Substitutions in a minibinder against a Streptomyces XRE family regulator

The target is an XRE family transcriptional regulator from Streptomyces.

Target sequence: MERLLAAMESPVDGGLHTVDHQERVRIGARRELAGRTSLHVVRAHRDGVDRYLAIHRGDPGCDPSRIAVRAGENCRTGRVRWDGEAGVLVAELLFDTRLRAGETYLFGYGFEDGTGGASGEYVRGFTFGGGQYVLQVGFDEAALPVRCRRFEQVSAGAARAARRDLTLTGRHRTVHVVEEGVRPGLIGIDWDWD

Starting minibinder sequence: SVEELKEKFEELIEKFEEYIEEGNTDLEEFFKENRDLVEEIRELFENGEMDFDELAEGLRYLIKFITKIARKFGMTIDEALAIFF

This is the structural model for those sequences.
């Protein structure tokens, strides 16, 4: 059974609209989802916003002590809560300032996940839509896929759609997608190992 | 409140179970028929009055419902989450 590392956007917008989100996912030598990092640009739509809620999903029953959240640019880690029944980790990323309505903010963060088994996909869900999303998946030189595809699922009950082959770069071993106006739903990359 | 959120998810679960028991299989139609309840749930999340612990508890109820959908339709939890949002 493949372990699934999945990101989930908070169901609460927190006074923020995503302007741009660049996410980089690393696939390790054992074909595992080893971690992910994000560079995020948001715009506040009310005064006083001072944090972002990051959600990381692990498999139910995994060992949460092997999952680490790390603050990057312009934020620090606040409270972190693991819910073992739901298999989710919720982390506050506290901004260095309080935003005014209309103000943008750039910050970075990441998750290292030592619980991962081999994976054949990375999938991100979007609650609110809008803005740009860039997803890059990078592969360890010992774990190269034979085919990568983008896909999306944009409506309730729809099958995965818009499958398109992606070209793996040679030296840097990456594939990517750019979605210039995300809609609520799911965007991802899947790959075949053989 | 988180109590209101729990009650709304319990109502949605009951409606989902009834829909399935009647032999229906169209998830898009289910959410269309229950749009008002889904919007009430969204508004309870979005009213901005839940603290961190309340939000984490609300996510538990969301995942409970999504797991039911995923199991019934043989989809991943991520696929089921996308349908809800």

Nothing here has been measured; the structures and the effects on binding are all computed predictions.

The first mutant carries Phe52→Tyr in helix 3 of the binder, where the phenylalanine lies against the target's strand residues Leu53, Arg79, Val80, Arg81, Val90 and Glu92. Should this substitution be made, recognition of the target is predicted to deteriorate, so the starting design remains our reference. The mutant cannot be placed on the target with confidence. Since tyrosine adds only a hydroxyl, the site probably lacks either the room or a hydrogen-bonding partner for a polar group at the tip of the ring.

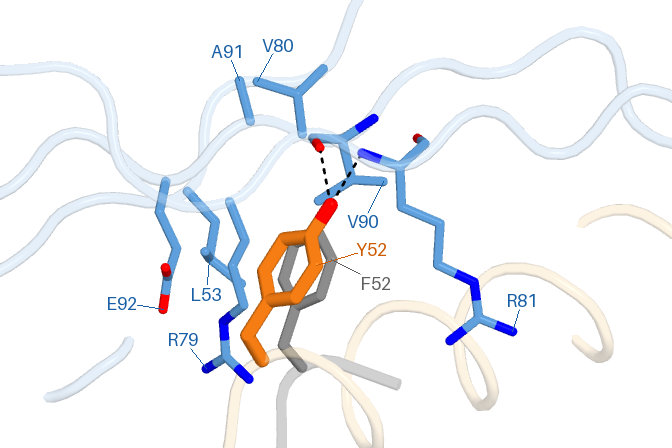
Phe52→Tyr among target Leu53, Arg79, Arg81, Val90 and Glu92, with the old side chain gray, the new one orange and the target's residues blue. The close-ups each come from a single predicted structure, whose polar contacts are dashed; the text counts only contacts that most of the models share.

Next is Phe45→Val/Glu79→Gln. In helix 2, Phe45 covers the target's loop residues Pro11 and Val12, while Glu79 in helix 4 forms a salt bridge with target Arg160. What the pair does, basically, is reduce predicted binding, and it is dropped. No reliable complex emerges. Valine offers less nonpolar surface than phenylalanine and glutamine gives up a charge, so either could be responsible.

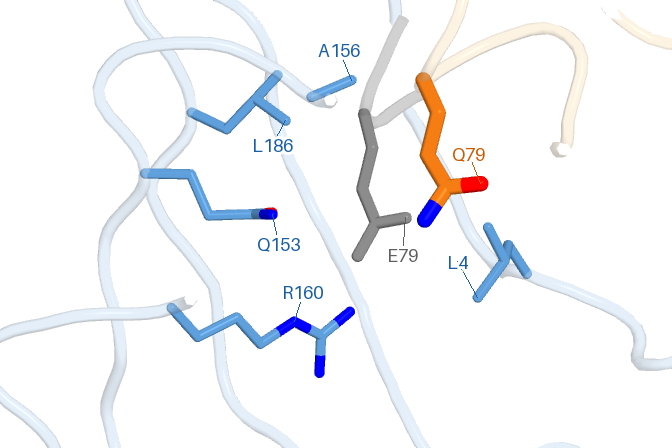
Glu79→Gln with target Gln153, Ala156, Arg160 and Leu186.

Glu28→Asp/Val38→Ile/Arg42→His/Glu46→Arg alters helix 2 alone. Of the old residues, only Glu46 has a steady contact, with target Phe128. The computed outcome for engagement of the target is an improvement, and this mutant becomes the reference. Arg46 only grazes target Asp13 and Phe128, the other three have no lasting partner, and the salt bridge from binder Glu79 to target Arg160 disappears. These contacts do not explain the gain.

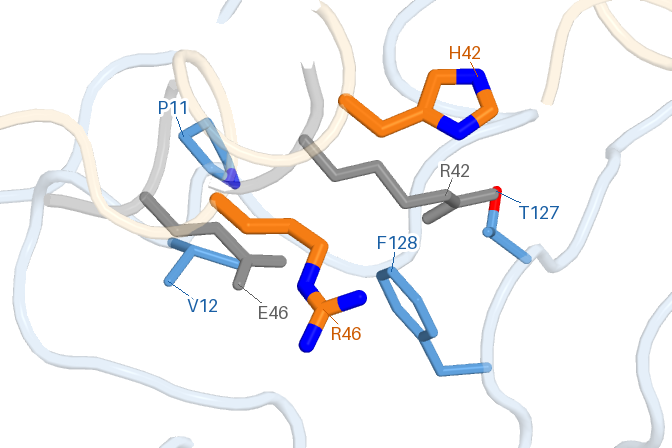
Glu46→Arg and Arg42→His with target Pro11, Val12, Thr127 and Phe128.

In Phe52→Trp/Leu81→Met, the ring being replaced sits against target residues Arg79 to Arg81 and Val90 to Glu92; Leu81, in helix 4, has no persistent contact in this reference. The combination is predicted to be strongly unfavorable for binding and is set aside. There is no trustworthy binding mode to inspect. I suspect the indole is too large for the site, which would agree with the tyrosine result, although the methionine may contribute.

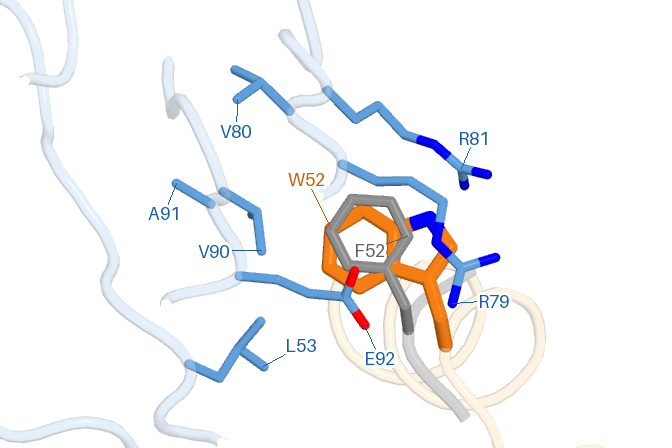
Phe52→Trp with target Leu53, Arg79, Arg81, Val90 and Glu92.

Leu44→Thr/Leu81→Glu replaces two leucines, in helices 2 and 4, neither in steady contact with the target. The prediction puts the effect on binding down as unfavorable, and both leucines stay. Yet Glu81 touches target Met8 and forms a salt bridge with target Arg57, and binder Ile63 picks up target Met8 and Val88. Perhaps stripping water from the carboxylate, or losing leucines that support the binder's own fold, costs more than these contacts return.

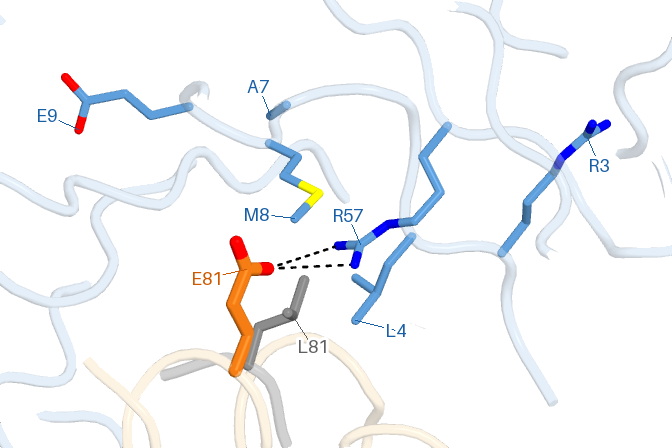
Leu81→Glu with target Leu4, Ala7, Met8 and Arg57.

The next mutant is Leu59→Val/Phe85→Ile. Leu59 in helix 3 rests on target Ile55, and the binder's terminal Phe85 on target Thr127. What this produces in the model is weaker binding, so the reference holds. The binder shifts: Val59 meets target Pro11, Ile55 and Val90, and Ile85 meets target Phe126, Thr127 and Pro184. Binder Thr76 reaches target Arg3, while binder Leu55 leaves target Leu53. The smaller side chains may let the binder settle into a poorer overall fit, despite their extra neighbors.

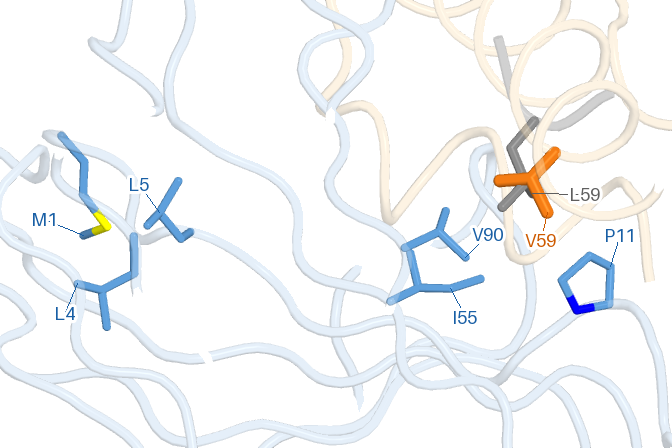
Leu59→Val with target Leu4, Leu5, Pro11, Ile55 and Val90.

Ile69→Val trims a helix 3 residue that has no regular partner on the target. With this substitution, recognition is expected to continue essentially unaltered, and it is not carried forward. Valine makes no steady contact either, and the binder presumably tolerates one carbon fewer here.

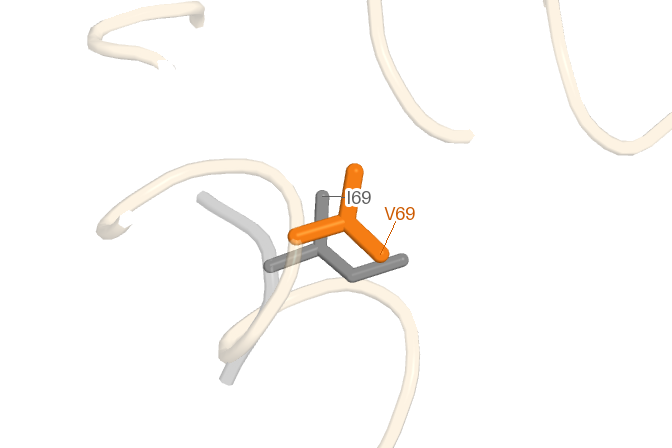
Ile69→Val, with no target residue near enough to be drawn.

Leu55→Ala/Leu59→Lys/Leu81→Lys exchanges three leucines. Leu55 and Leu59 in helix 3 touch target Leu53 and Ile55 respectively, whereas Leu81 has no stable contact. In essence, the set sharply reduces predicted binding, and it is discarded. The model finds no convincing placement. A likely difficulty is that alanine withdraws cover from a hydrophobic strand surface just as Lys59 brings a charge onto it.

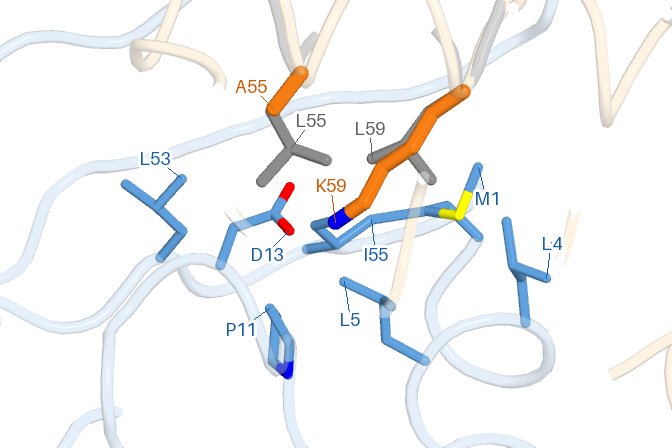
Leu59→Lys and Leu55→Ala, laid onto the reference pose, with target Pro11, Asp13, Leu53 and Ile55.

Lys64→Leu is a single substitution further along helix 3, where the lysine does not consistently touch the target. The predicted outcome for engagement is a gain, and Leu64 joins the reference. The leucine lies against the target's loop residues Glu85 and Ala86. One might have expected lysine to suit a nearby glutamate, but this spot seems to reward nonpolar packing against the alanine and the aliphatic part of the glutamate.

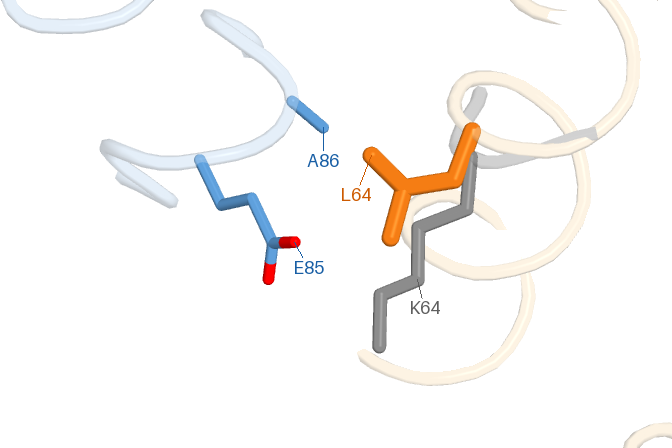
Lys64→Leu with target Glu85 and Ala86.

Leu55→Arg/Leu59→Ile/Leu62→Met/Leu64→Arg reworks the middle of helix 3. Leu55 now touches target Val12, Leu59 sits on target Pro11 and Ile55, Leu62 brushes target Met8 and Pro11, and Leu64 meets target Glu85 and Ala86. This set is highly unfavorable for modelled binding, and none of it is kept. The binder's position becomes uncertain. Two arginines in place of packing leucines are the obvious suspects, though their effect cannot be separated from that of the milder substitutions.

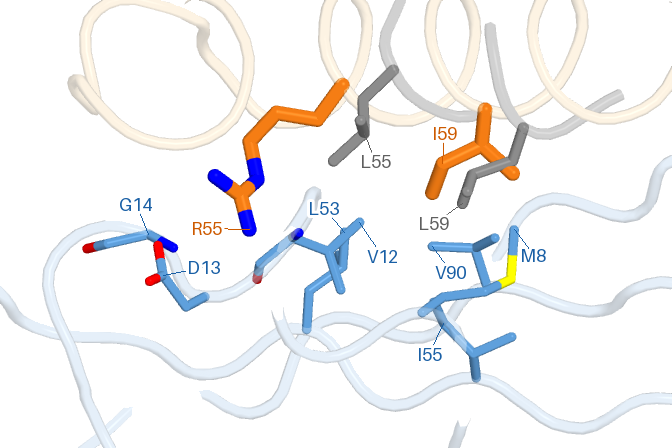
Leu55→Arg and Leu59→Ile with target Met8, Val12, Leu53, Ile55 and Val90.

Ala56→Lys changes the residue one helical turn from Phe52, whose methyl group lies against target Arg81. Its computed effect on binding comes out as severely unfavorable, so alanine stays. No well-defined complex is obtained. The helix probably passes too close to the target here for a long side chain, and a positive charge beside the arginine would add repulsion to crowding.

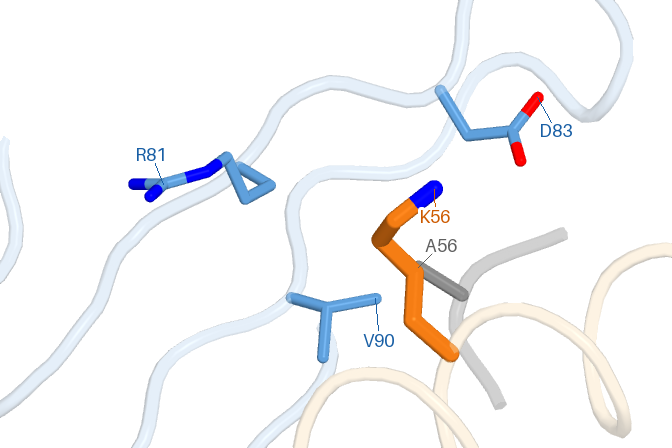
Ala56→Lys with target Arg81, Asp83 and Val90.

Then comes Phe52→Tyr/Ala56→Leu/Arg60→Lys/Thr76→Asp. Phe52 occupies its usual strand site, Ala56 touches target Arg81, Arg60 in helix 3 forms salt bridges with target Asp83 and Glu85, and Thr76, in the loop before helix 4, touches target Leu4. What these produce is much weaker predicted binding, leaving the reference unchanged. The mutant has no dependable docking arrangement. Tyrosine was already unfavorable alone, and leucine may crowd position 56 as lysine seemed to; the other two cannot be judged separately.

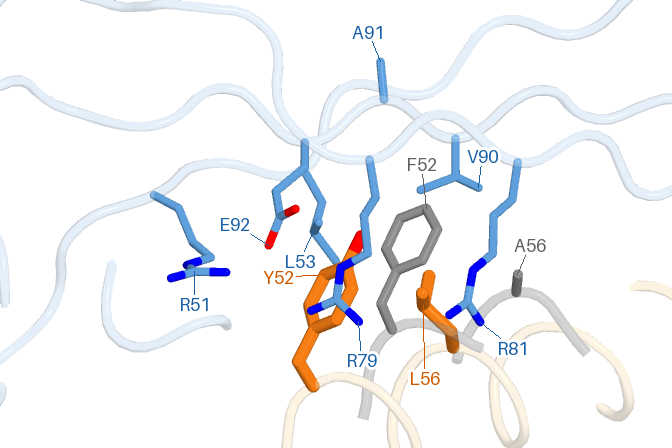
Phe52→Tyr and Ala56→Leu with target Leu53, Arg79, Arg81, Val90 and Glu92.

Thr76→Ile changes only that loop threonine, the neighbor of target Leu4. Should it be made, recognition is expected to worsen, and the threonine is retained. Ile76 keeps target Leu4 and adds target Val123. Elsewhere, binder Arg60 gains target Ala86, and binder Asp78 loses target Leu186. The larger side chain may nudge the start of helix 4 out of place, or the threonine hydroxyl may have been capping that helix.

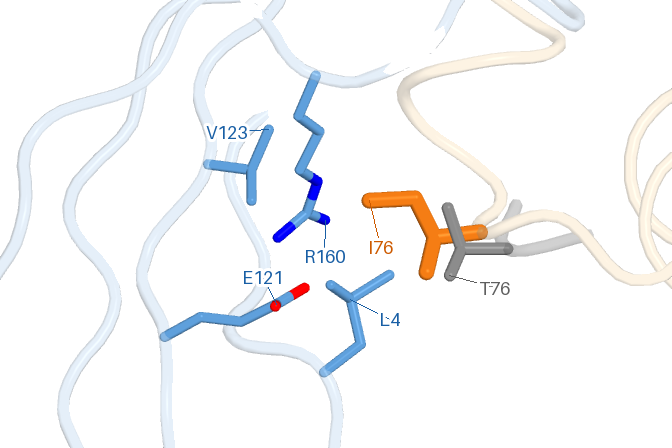
Thr76→Ile with target Leu4, Glu121, Val123 and Arg160.

In Leu59→Ile/Ile83→Val, the leucine contacts target Pro11 and Ile55, and the isoleucine, in helix 4, contacts target Ala156. Put simply, the pair boosts predicted binding, and both enter the reference. Ile59 keeps the old partners and adds target Val90, which binder Ala56 now touches too; Val83 still meets target Ala156. Isoleucine may fit this hydrophobic patch by branching near the backbone while keeping the bulk that valine lacks, though position 59 was never changed alone.

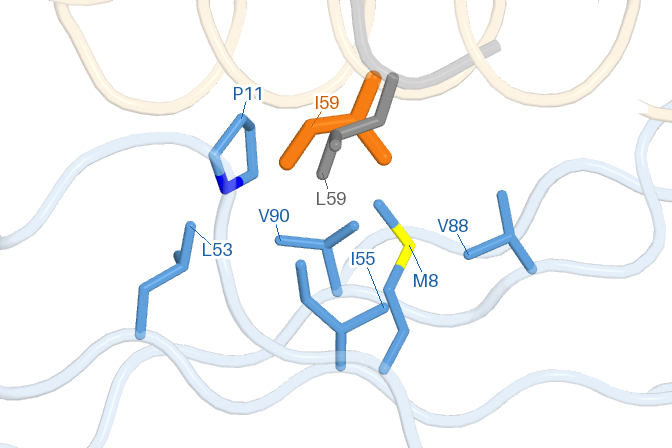
Leu59→Ile with target Met8, Pro11, Ile55 and Val90.

Ile63→Val/Met75→Val shortens two side chains. Ile63 in helix 3 lies against target Met8 and Ala86, and the loop residue Met75 only skims target Ala156. The modelled result for engagement is an improvement, making this the reference. Val63 holds the same two partners, and Val75 has no steady one. The fit may be a little less crowded, but the contacts offer no clear explanation.

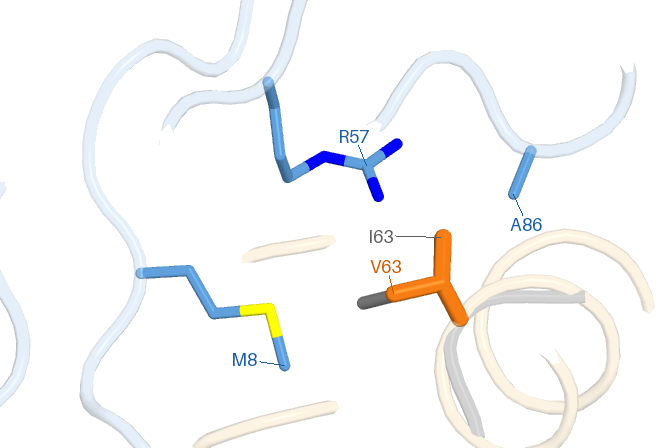
Ile63→Val with target Met8, Arg57 and Ala86.

Thr67→Gln/Arg71→Glu falls late in helix 3, where neither residue holds a contact with the target. The pair is predicted to be roughly neutral for binding and is not adopted. Gln67 does form a hydrogen bond to the backbone of target Ala86, and binder Asp78 gains target Val123. A hydrogen bond at the rim of an interface often just replaces one to water, which may be why so little changes.

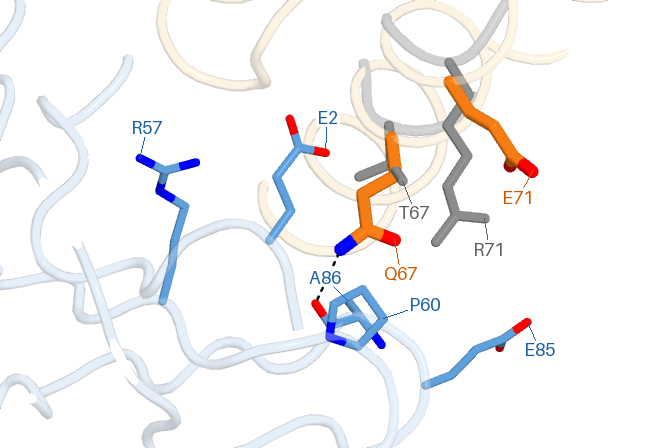
Thr67→Gln and Arg71→Glu with target Arg57, Pro60, Glu85 and Ala86.

Ile59→Met/Val63→Ala/Leu64→Pro/Lys68→Leu also lies within helix 3. Ile59 touches target Pro11, Ile55 and Val90, Val63 touches target Met8 and Ala86, and Leu64 touches target Glu85 and Ala86; Lys68 has no fixed partner. The prediction rates the effect on binding as very unfavorable, and the reference stands. No clear binding mode is found. Proline is likely to distort the helix, and alanine would remove packing surface right beside it.

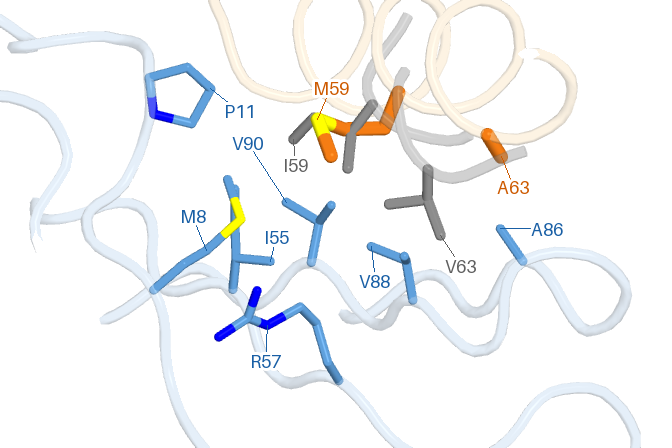
Ile59→Met and Val63→Ala with target Met8, Pro11, Ile55, Ala86 and Val90.

In Lys32→Glu/Thr76→Ser/Glu79→Val, neither Lys32 in helix 2 nor Thr76 has a steady contact in the current reference, while Glu79 hydrogen-bonds to target Gln153 and lies against it and target Ala156. What the three produce is tighter predicted binding, and they are kept. Glu32 and Ser76 make no lasting contact, but Val79 nestles against target Gln153, Ala156 and Leu186. Binder Leu27 gains target Ala156 as binder Val83 loses it, and binder Asp28 now touches and hydrogen-bonds to target Ser155. A compact nonpolar residue at 79 may let this target loop settle against helix 2, though the credit belongs to the set.

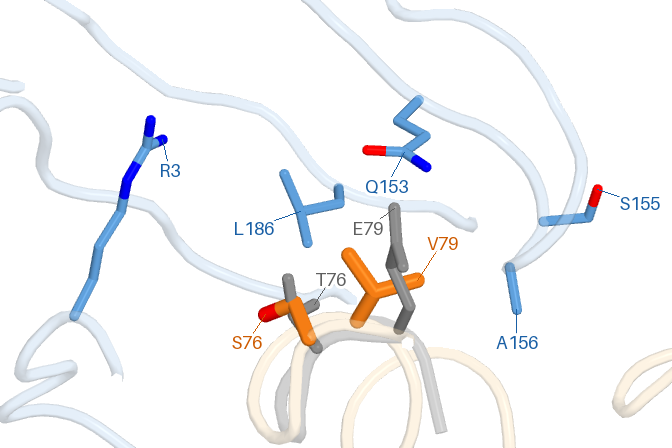
Glu79→Val and Thr76→Ser with target Gln153, Ser155, Ala156 and Leu186.

That mutant is the best design of the run, with a confidently modelled interface and far better predicted binding than the start. It carries Glu28→Asp/Lys32→Glu/Val38→Ile/Arg42→His/Glu46→Arg/Leu59→Ile/Ile63→Val/Lys64→Leu/Met75→Val/Thr76→Ser/Glu79→Val/Ile83→Val.

Final minibinder sequence: SVEELKEKFEELIEKFEEYIEEGNTDLDEFFEENRDLIEEIHELFRNGEMDFDELAEGIRYLVLFITKIARKFGVSIDVALAVFF

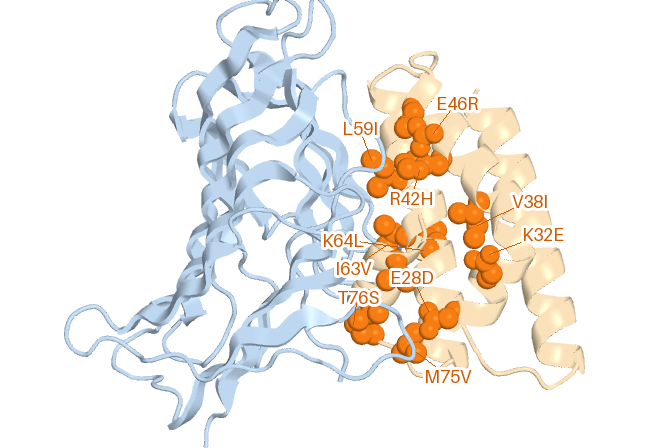
The whole final complex, with the target pale blue, the binder pale orange and the side chains that differ from the start as orange spheres.

What the predictions favor against this target is a closely fitted, largely nonpolar face on helix 3. Position 52 prefers phenylalanine, set against the target strands bearing Leu53, Arg81 and Val90, and position 56 does best as a small alanine. The best design follows these with Ile59 on target Met8, Pro11, Ile55 and Val90, Val63 on target Met8 and Ala86, and Leu64 on target Glu85 and Ala86. Leu64 is the only gain traced to a single substitution. Complementary charges border this face, with binder Asp53 and Glu57 pairing with target Arg81, and binder Arg60 with target Asp83 and Glu85, though none was tested alone.

On the flanking helices, the favored design keeps Phe45 over target Pro11 and Val12, Leu81 against target Met8 and Arg57, and Asp78 paired with that same arginine. It meets the target's stretch from Gln153 to Gly157 with the nonpolar Val79 and Leu27 and with hydrogen bonds from Asp28. The predictions argue against a larger ring at binder position 52, a long side chain at 56 and isoleucine at 76. Less directly, since the evidence comes from combined substitutions, they also discourage charges at 55, 59 and 81 and a proline within helix 3. Added contacts alone are a poor guide here, because a new salt bridge or hydrogen bond can accompany unchanged or weaker predicted binding.